# A Minibinder on the Helical Face of a STAS Domain

An arginine on one helix of the target, a STAS domain-containing protein from Micromonosporaceae, serves as both a polar and a nonpolar partner. It hydrogen-bonds to the backbone of the starting 75-residue minibinder and also packs against one of its leucines. All structures and binding effects described here are computed, and none is measured.

Target sequence: MRTRDDGTIVLQPHGEVGLDAAVELRQTLVHLVRRVRPCRLVVDLAEVTSLDDINAGTLVAIVPVADEHGVAVFLDNSPAGVADLLCACGVPQQRLRPLPA

Starting binder: SNSANYPKPKYFEIKRKGEIIKILLFLTAGGRILFFSSRPLPEDLKDELKKVLKEEFGIDEEQFKQIDYSYDLNQ

The starting binder lays three strands against the target's helices, with further contacts from loops near both ends of its chain. Each mutation is made on the best design so far and compared with it.

## Tyr71 to Leu

Binder Tyr71, in the C-terminal loop, packs against target Leu19, Ala22 and Ile54. With leucine here, the predicted binding outlook is strongly negative. No reliable binding arrangement emerges. Leucine is still hydrophobic, but probably lacks the reach and flat face needed to span these residues.

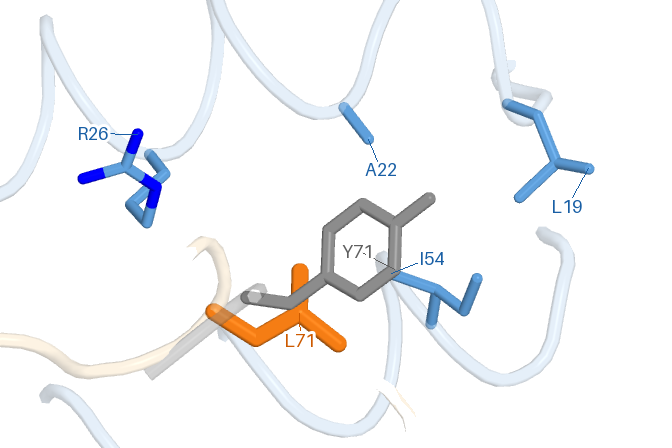
Tyr71 to Leu, with the old side chain gray, the new one orange, and target Leu19, Ala22, Arg26 and Ile54 blue. These views use one predicted model apiece and draw its polar contacts as dashes; the discussion ignores those that don't recur across predictions.

## Leu73 to Pro

In the same loop, binder Leu73 rests among target Arg26, Val30, Ala61 and Ile62. Relative to the best design so far, the proline variant is predicted to bind far worse. Its placement becomes uncertain. Proline's short ring may leave the hollow unfilled while constraining a loop whose backbone bonds to the target.

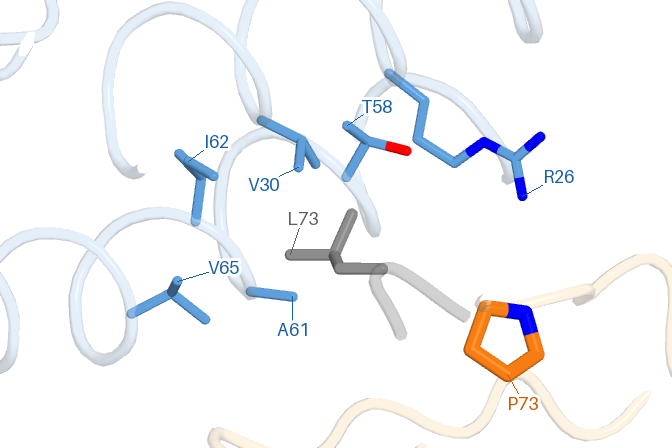
Leu73 to Pro, overlaid on the earlier pose near target Val30, Ala61 and Ile62.

## Leu73 to Ile

Isoleucine offers the same hollow an isomer of binder Leu73. Given this mutation, the model expects greatly diminished binding, and finds no dependable pose. Size and hydrophobicity are conserved, so shape is the likely cause: isoleucine branches closer to the backbone.

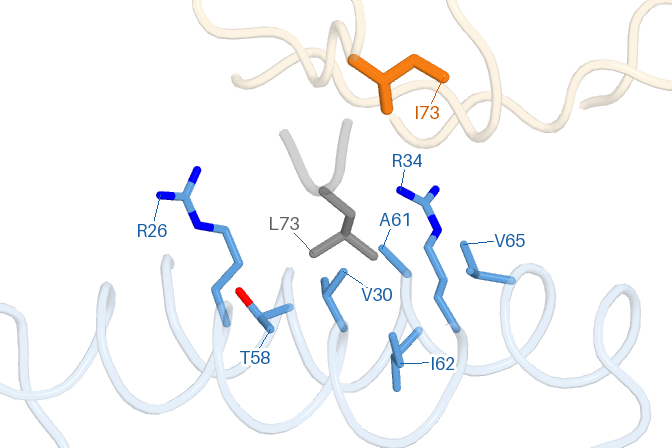
Leu73 to Ile, overlaid on the earlier pose near target Val30, Ala61 and Ile62.

## Leu34 to Glu

Binder Leu34, on the third strand, lies against target Ile54. With glutamate, the modelled interface is much less stable, and the binder has no well-defined position. A carboxylate is presumably a poor partner for isoleucine, especially with the target's acidic Asp53 next door.

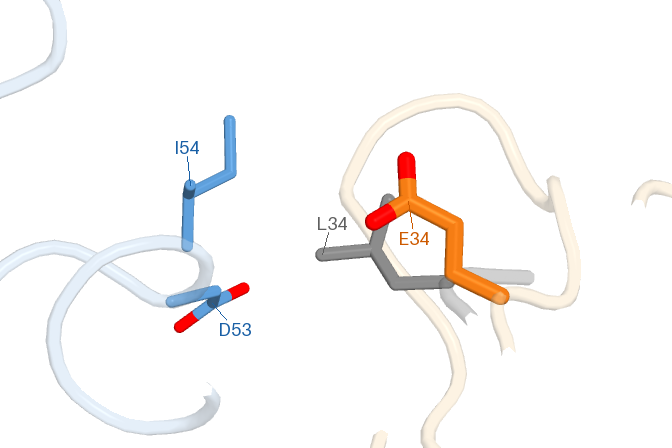
Leu34 to Glu, overlaid on the earlier pose beside target Asp53 and Ile54.

## Phe35 to Leu

Binder Phe35, also on the third strand, makes no lasting contact with the target. Carrying leucine instead, the binder is predicted to engage much less readily, and cannot be placed with confidence. Contacts do not explain this, though the ring may support the binder's own fold.

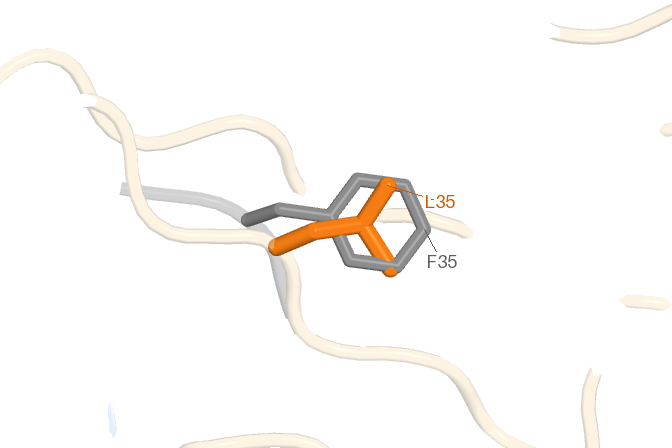
Phe35 to Leu, with no target residue close enough to be drawn.

## Tyr11 to Phe

Binder Tyr11, on the first strand, has no consistent partner on the target. Removing its hydroxyl helps predicted binding greatly. Phe11 packs against target Val60 and Gly90, while binder Phe26 shifts from target Asp53 toward Ala56 and Val60. The hydroxyl may have kept the ring from settling on this nonpolar patch. The mutation is carried forward.

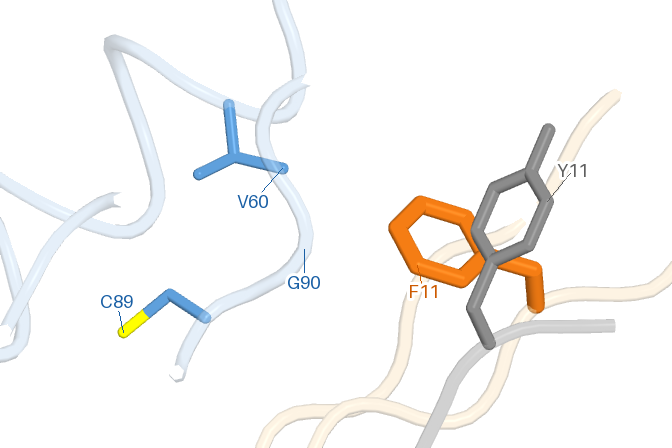
Tyr11 to Phe, beside target Val60, Cys89 and Gly90.

## Phe26 to Leu

On the second strand, binder Phe26 now touches target Ala56, Gly57, Val60 and Cys89. With leucine, the computed outlook is strongly positive. Leu26 keeps only Cys89, but binder Phe36 gains contact with target Thr58. A smaller side chain may let the sheet sit more comfortably against the helix, even though it touches less itself. Leu26 joins Phe11 in the best design so far.

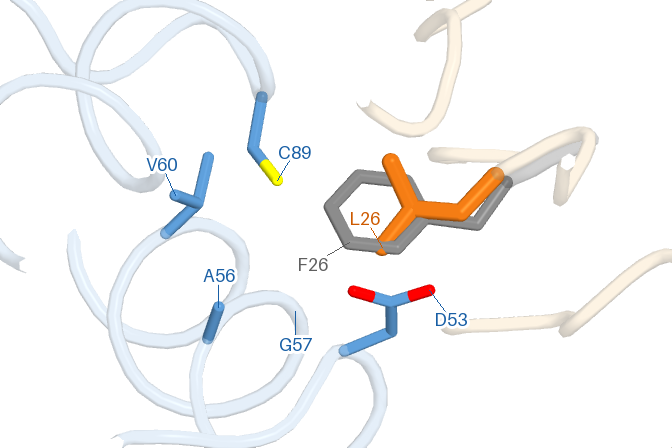
Phe26 to Leu, near target Ala56, Gly57, Val60 and Cys89.

## Leu24 to Arg

Binder Leu24, on the same strand, covers target Val60 and Ala61. Against the best design so far, the arginine variant is expected to bind far worse. No convincing complex forms in the model, probably because a long, charged side chain is costly to bury on this nonpolar surface.

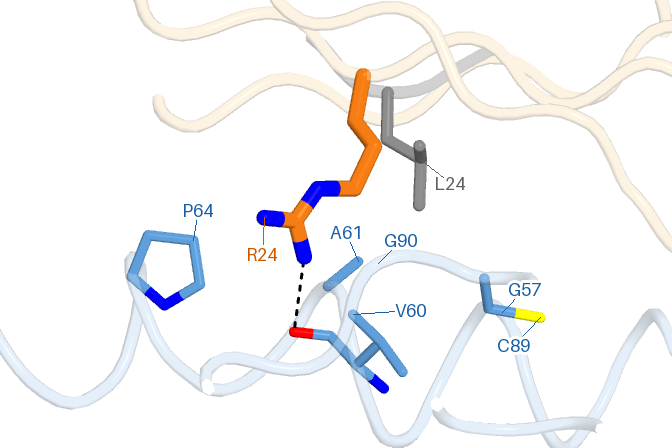
Leu24 to Arg, near target Val60, Ala61 and Pro64.

## Asp72 to Tyr

Binder Asp72, in the C-terminal loop, only grazes target Arg26 at this stage. Given tyrosine, the model expects sharply reduced binding and leaves the pose unresolved. So slight a contact hardly explains the loss. Aspartate may help shape the loop, or its charge may complement the arginine from a distance.

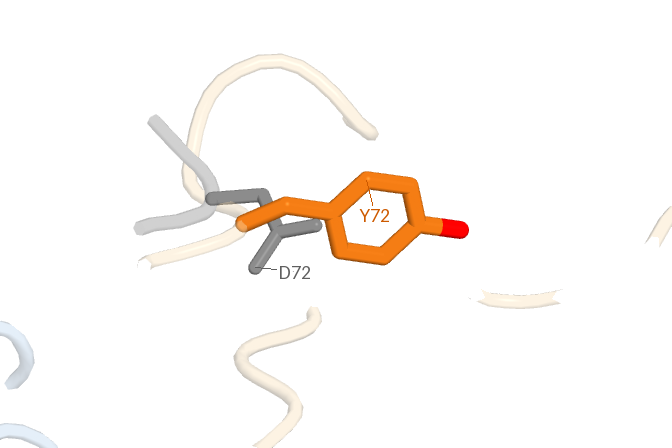
Asp72 to Tyr, with no target residue close enough to be drawn.

## Gln75 to Ser

The binder's terminal residue, Gln75, leans on target Arg26. After mutation to serine, the modelled interface is about as stable as before. Ser75 only brushes the arginine, which suggests that packing at the chain's tip contributes little. The best design so far keeps Gln75.

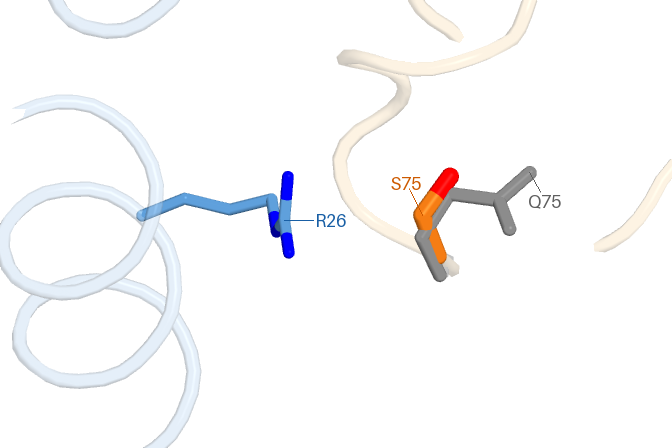
Gln75 to Ser, beside target Arg26.

## Thr28 to Asn

Binder Thr28, on the second strand, makes glancing contact with target Asp53. With asparagine, the binder is predicted to bind much less readily. Asn28 has no stable partner on the target, but that small difference seems insufficient as a cause. Threonine's greater preference for strands may matter more.

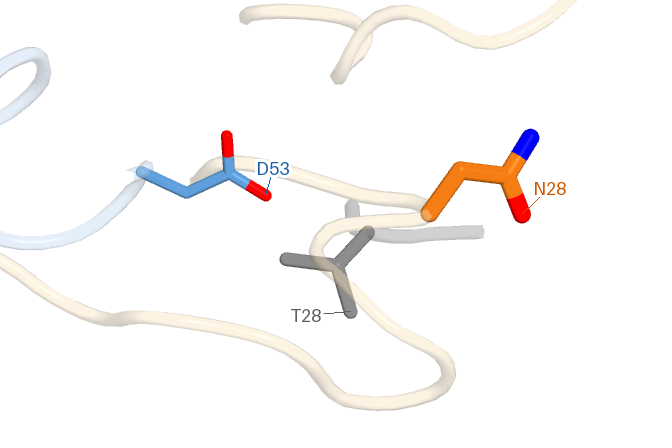
Thr28 to Asn, near target Asp53.

## Phe11 to Gln

Binder Phe11 sits on target Val60 and Gly90. Changing it to glutamine is roughly neutral for predicted binding. Gln11 just reaches Gly90, and binder Ser70 and Asn74 lose their hydrogen bonds to the target. In possible compensation, binder Leu24, Phe36 and Leu73 gain packing on target Gly57, Ile54 and Arg26, respectively.

Since a flexible polar residue serves about as well, the earlier gain may owe more to removing an ill-fitting tyrosine than to phenylalanine's own contacts. Phe11 stays.

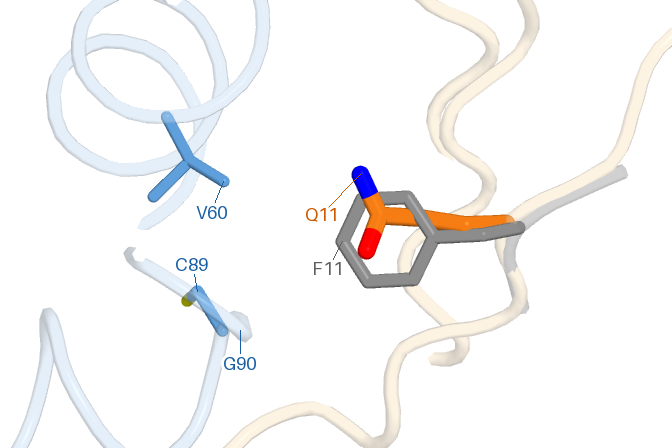
Phe11 to Gln, near target Val60, Cys89 and Gly90.

## Pro7 to Tyr

Binder Pro7, in the N-terminal loop, packs against target Asp53, Leu85 and Cys89. For tyrosine, the predicted outlook is strongly negative. Tyr7 keeps those partners, hydrogen-bonds to Asp53 and reaches Ala88, and binder Lys22 meets target Glu68. However, binder Tyr6 loses its hold on target Asp84, Leu85 and Ala88. Proline's rigidity probably positions the loop, a role that added contacts do not replace.

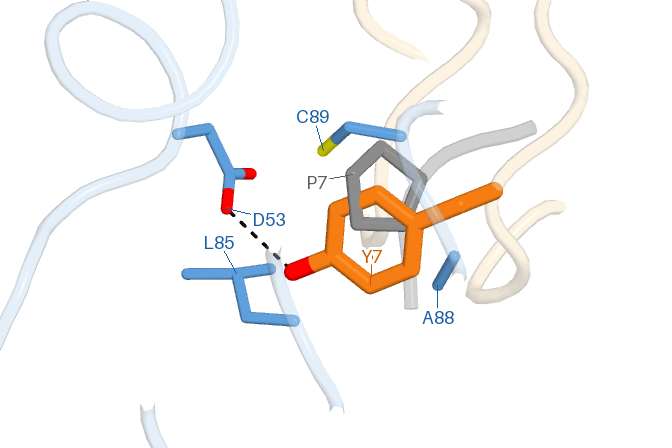
Pro7 to Tyr, among target Asp53, Leu85, Ala88 and Cys89.

## Tyr6 to Thr

Binder Tyr6 lies across target Asp84, Leu85 and Ala88. Relative to the best design so far, the threonine variant is predicted to bind worse. Thr6 scarcely reaches Ala88, and seems too short to cover this helix as the ring does. Binder Pro7, Pro9 and Lys22 find new contacts, but Pro7 leaves target Asp53, and the hydrogen bonds from binder Ser70 and Asn74 disappear.

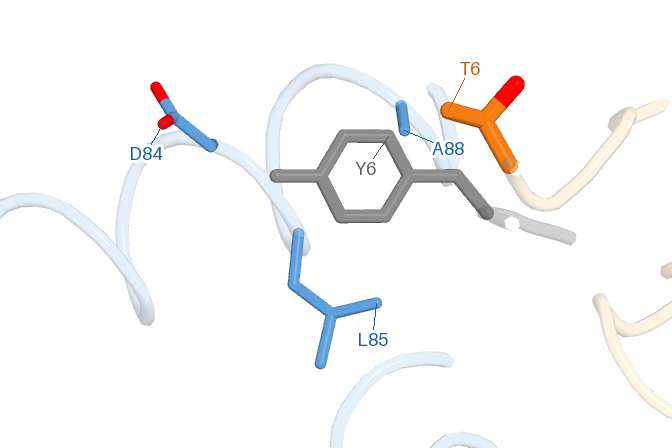
Tyr6 to Thr, beside target Asp84, Leu85 and Ala88.

## Ser38 to Phe

Binder Ser38, in the loop after the third strand, forms a backbone hydrogen bond with target Arg34. Given phenylalanine, the model expects much weaker binding. The ring packs on target Ala61 and Val65, but the hydrogen bond is gone and binder Leu73 loses target Ile62. The added bulk plausibly crowds Leu73 in its hollow.

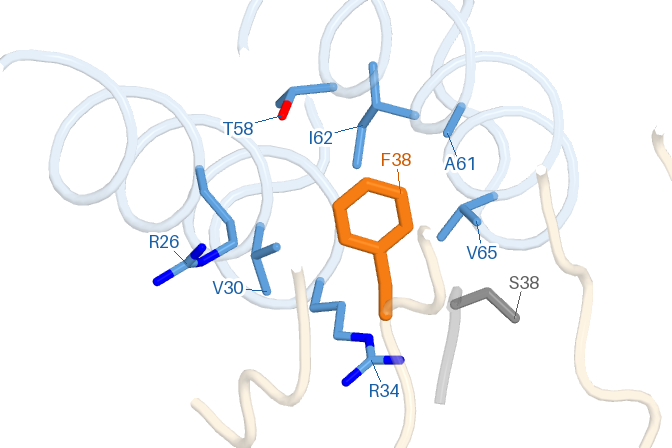
Ser38 to Phe, with the old binder overlaid on the new pose near target Arg34, Ala61, Ile62 and Val65.

## Pro7 to Met

Methionine puts a flexible, nonpolar chain where binder Pro7 meets target Asp53, Leu85 and Cys89. The resulting interface is computed to be far less stable. Met7 trades Leu85 for Ala88, and binder Pro9 gains target Gly90, but binder Tyr6 again loses its packing. Two quite different replacements displace the same neighbor, which supports a structural role for proline.

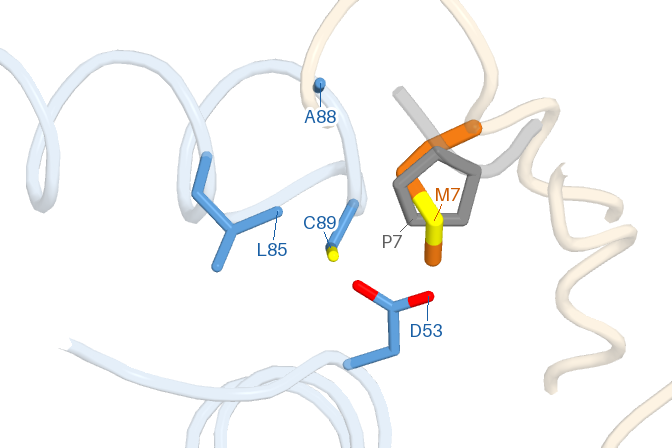
Pro7 to Met, among target Asp53, Leu85, Ala88 and Cys89.

## Leu73 to Lys

In the best design so far, binder Leu73 is cradled by target Val30, Ala61 and Ile62. With lysine, the binder is expected to bind much less readily, and no trustworthy pose is found. A positive charge likely suits neither the hydrophobic hollow nor the target arginines nearby.

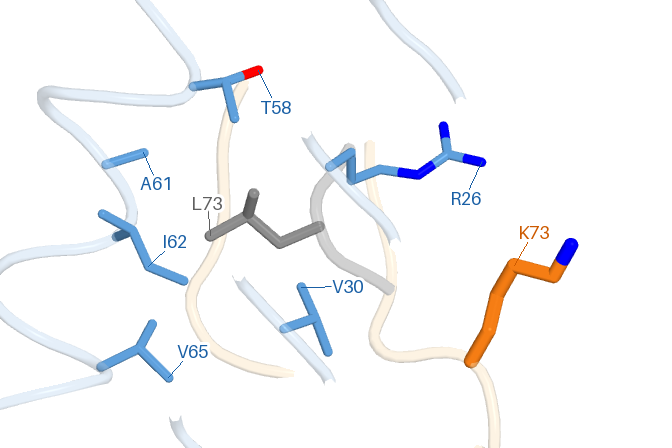
Leu73 to Lys, overlaid on the earlier pose near target Arg26, Val30, Ala61 and Ile62.

## Leu73 to Asn

Asparagine branches where binder Leu73 does, but presents an amide to target Val30, Ala61 and Ile62. This change severely hurts predicted binding, leaving the binder's position in doubt. Taken with the isoleucine result, it suggests that the hollow needs both leucine's shape and its nonpolar surface.

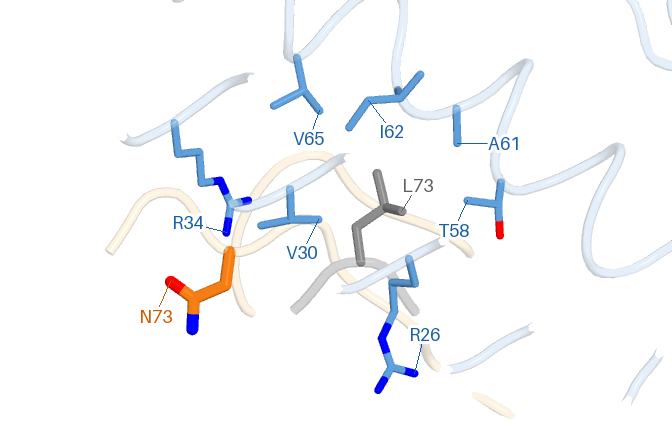
Leu73 to Asn, overlaid on the earlier pose near target Val30, Ala61 and Ile62.

## Lys22 to Ala

Binder Lys22, on the second strand, lightly touches target Pro64 and Glu68. With alanine, the predicted outlook is strongly negative, and the model cannot settle on a complex. These faint contacts are an incomplete explanation. Lysine may offer longer-range attraction to Glu68, or help stabilize the binder's sheet.

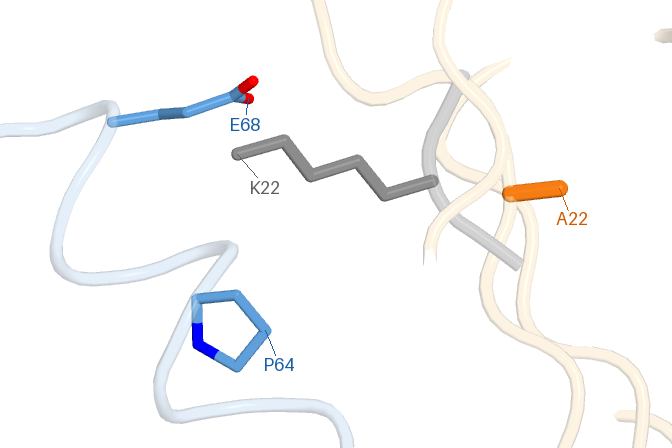
Lys22 to Ala, near target Pro64 and Glu68.

## The resulting design

The best design overall carries Tyr11 to Phe and Phe26 to Leu. It is predicted to bind far better than the starting binder, with a confidently modelled interface.

Final binder: SNSANYPKPKFFEIKRKGEIIKILLLLTAGGRILFFSSRPLPEDLKDELKKVLKEEFGIDEEQFKQIDYSYDLNQ

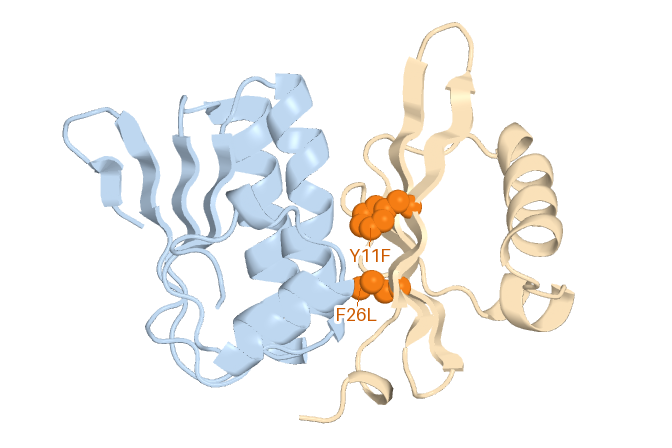
The final complex, with the target pale blue, the binder pale orange, and side chains that differ from the start as orange spheres.

## What the target wants

The predictions favor closely fitted nonpolar side chains on the target helix running from Asp53 to Glu68. Binder Leu24, Leu34 and Phe36 cover this surface, with leucine preferred to phenylalanine at binder position 26. Position 11 accepts phenylalanine or glutamine, but tyrosine is disfavored.

In the binder's loops, the predictions favor Tyr71 over target Leu19, Ala22 and Ile54, and specifically leucine at 73 among target Val30, Ala61 and Ile62. Rigid Pro7 and aromatic Tyr6 suit the surface around target Leu85. Polar links complete the interface: binder Ser70 bonds to target Arg26, binder Ser38 and Asn74 bond to target Arg34, and binder Arg39 forms a salt bridge with target Glu68.

The predictions argue against charge at binder positions 24, 34 and 73, and against bulk at 7 and 38, even where it adds contacts. They also favor keeping binder Lys22, Thr28, Phe35 and Asp72, which touch the target little or not at all, yet whose tested replacements are all costly.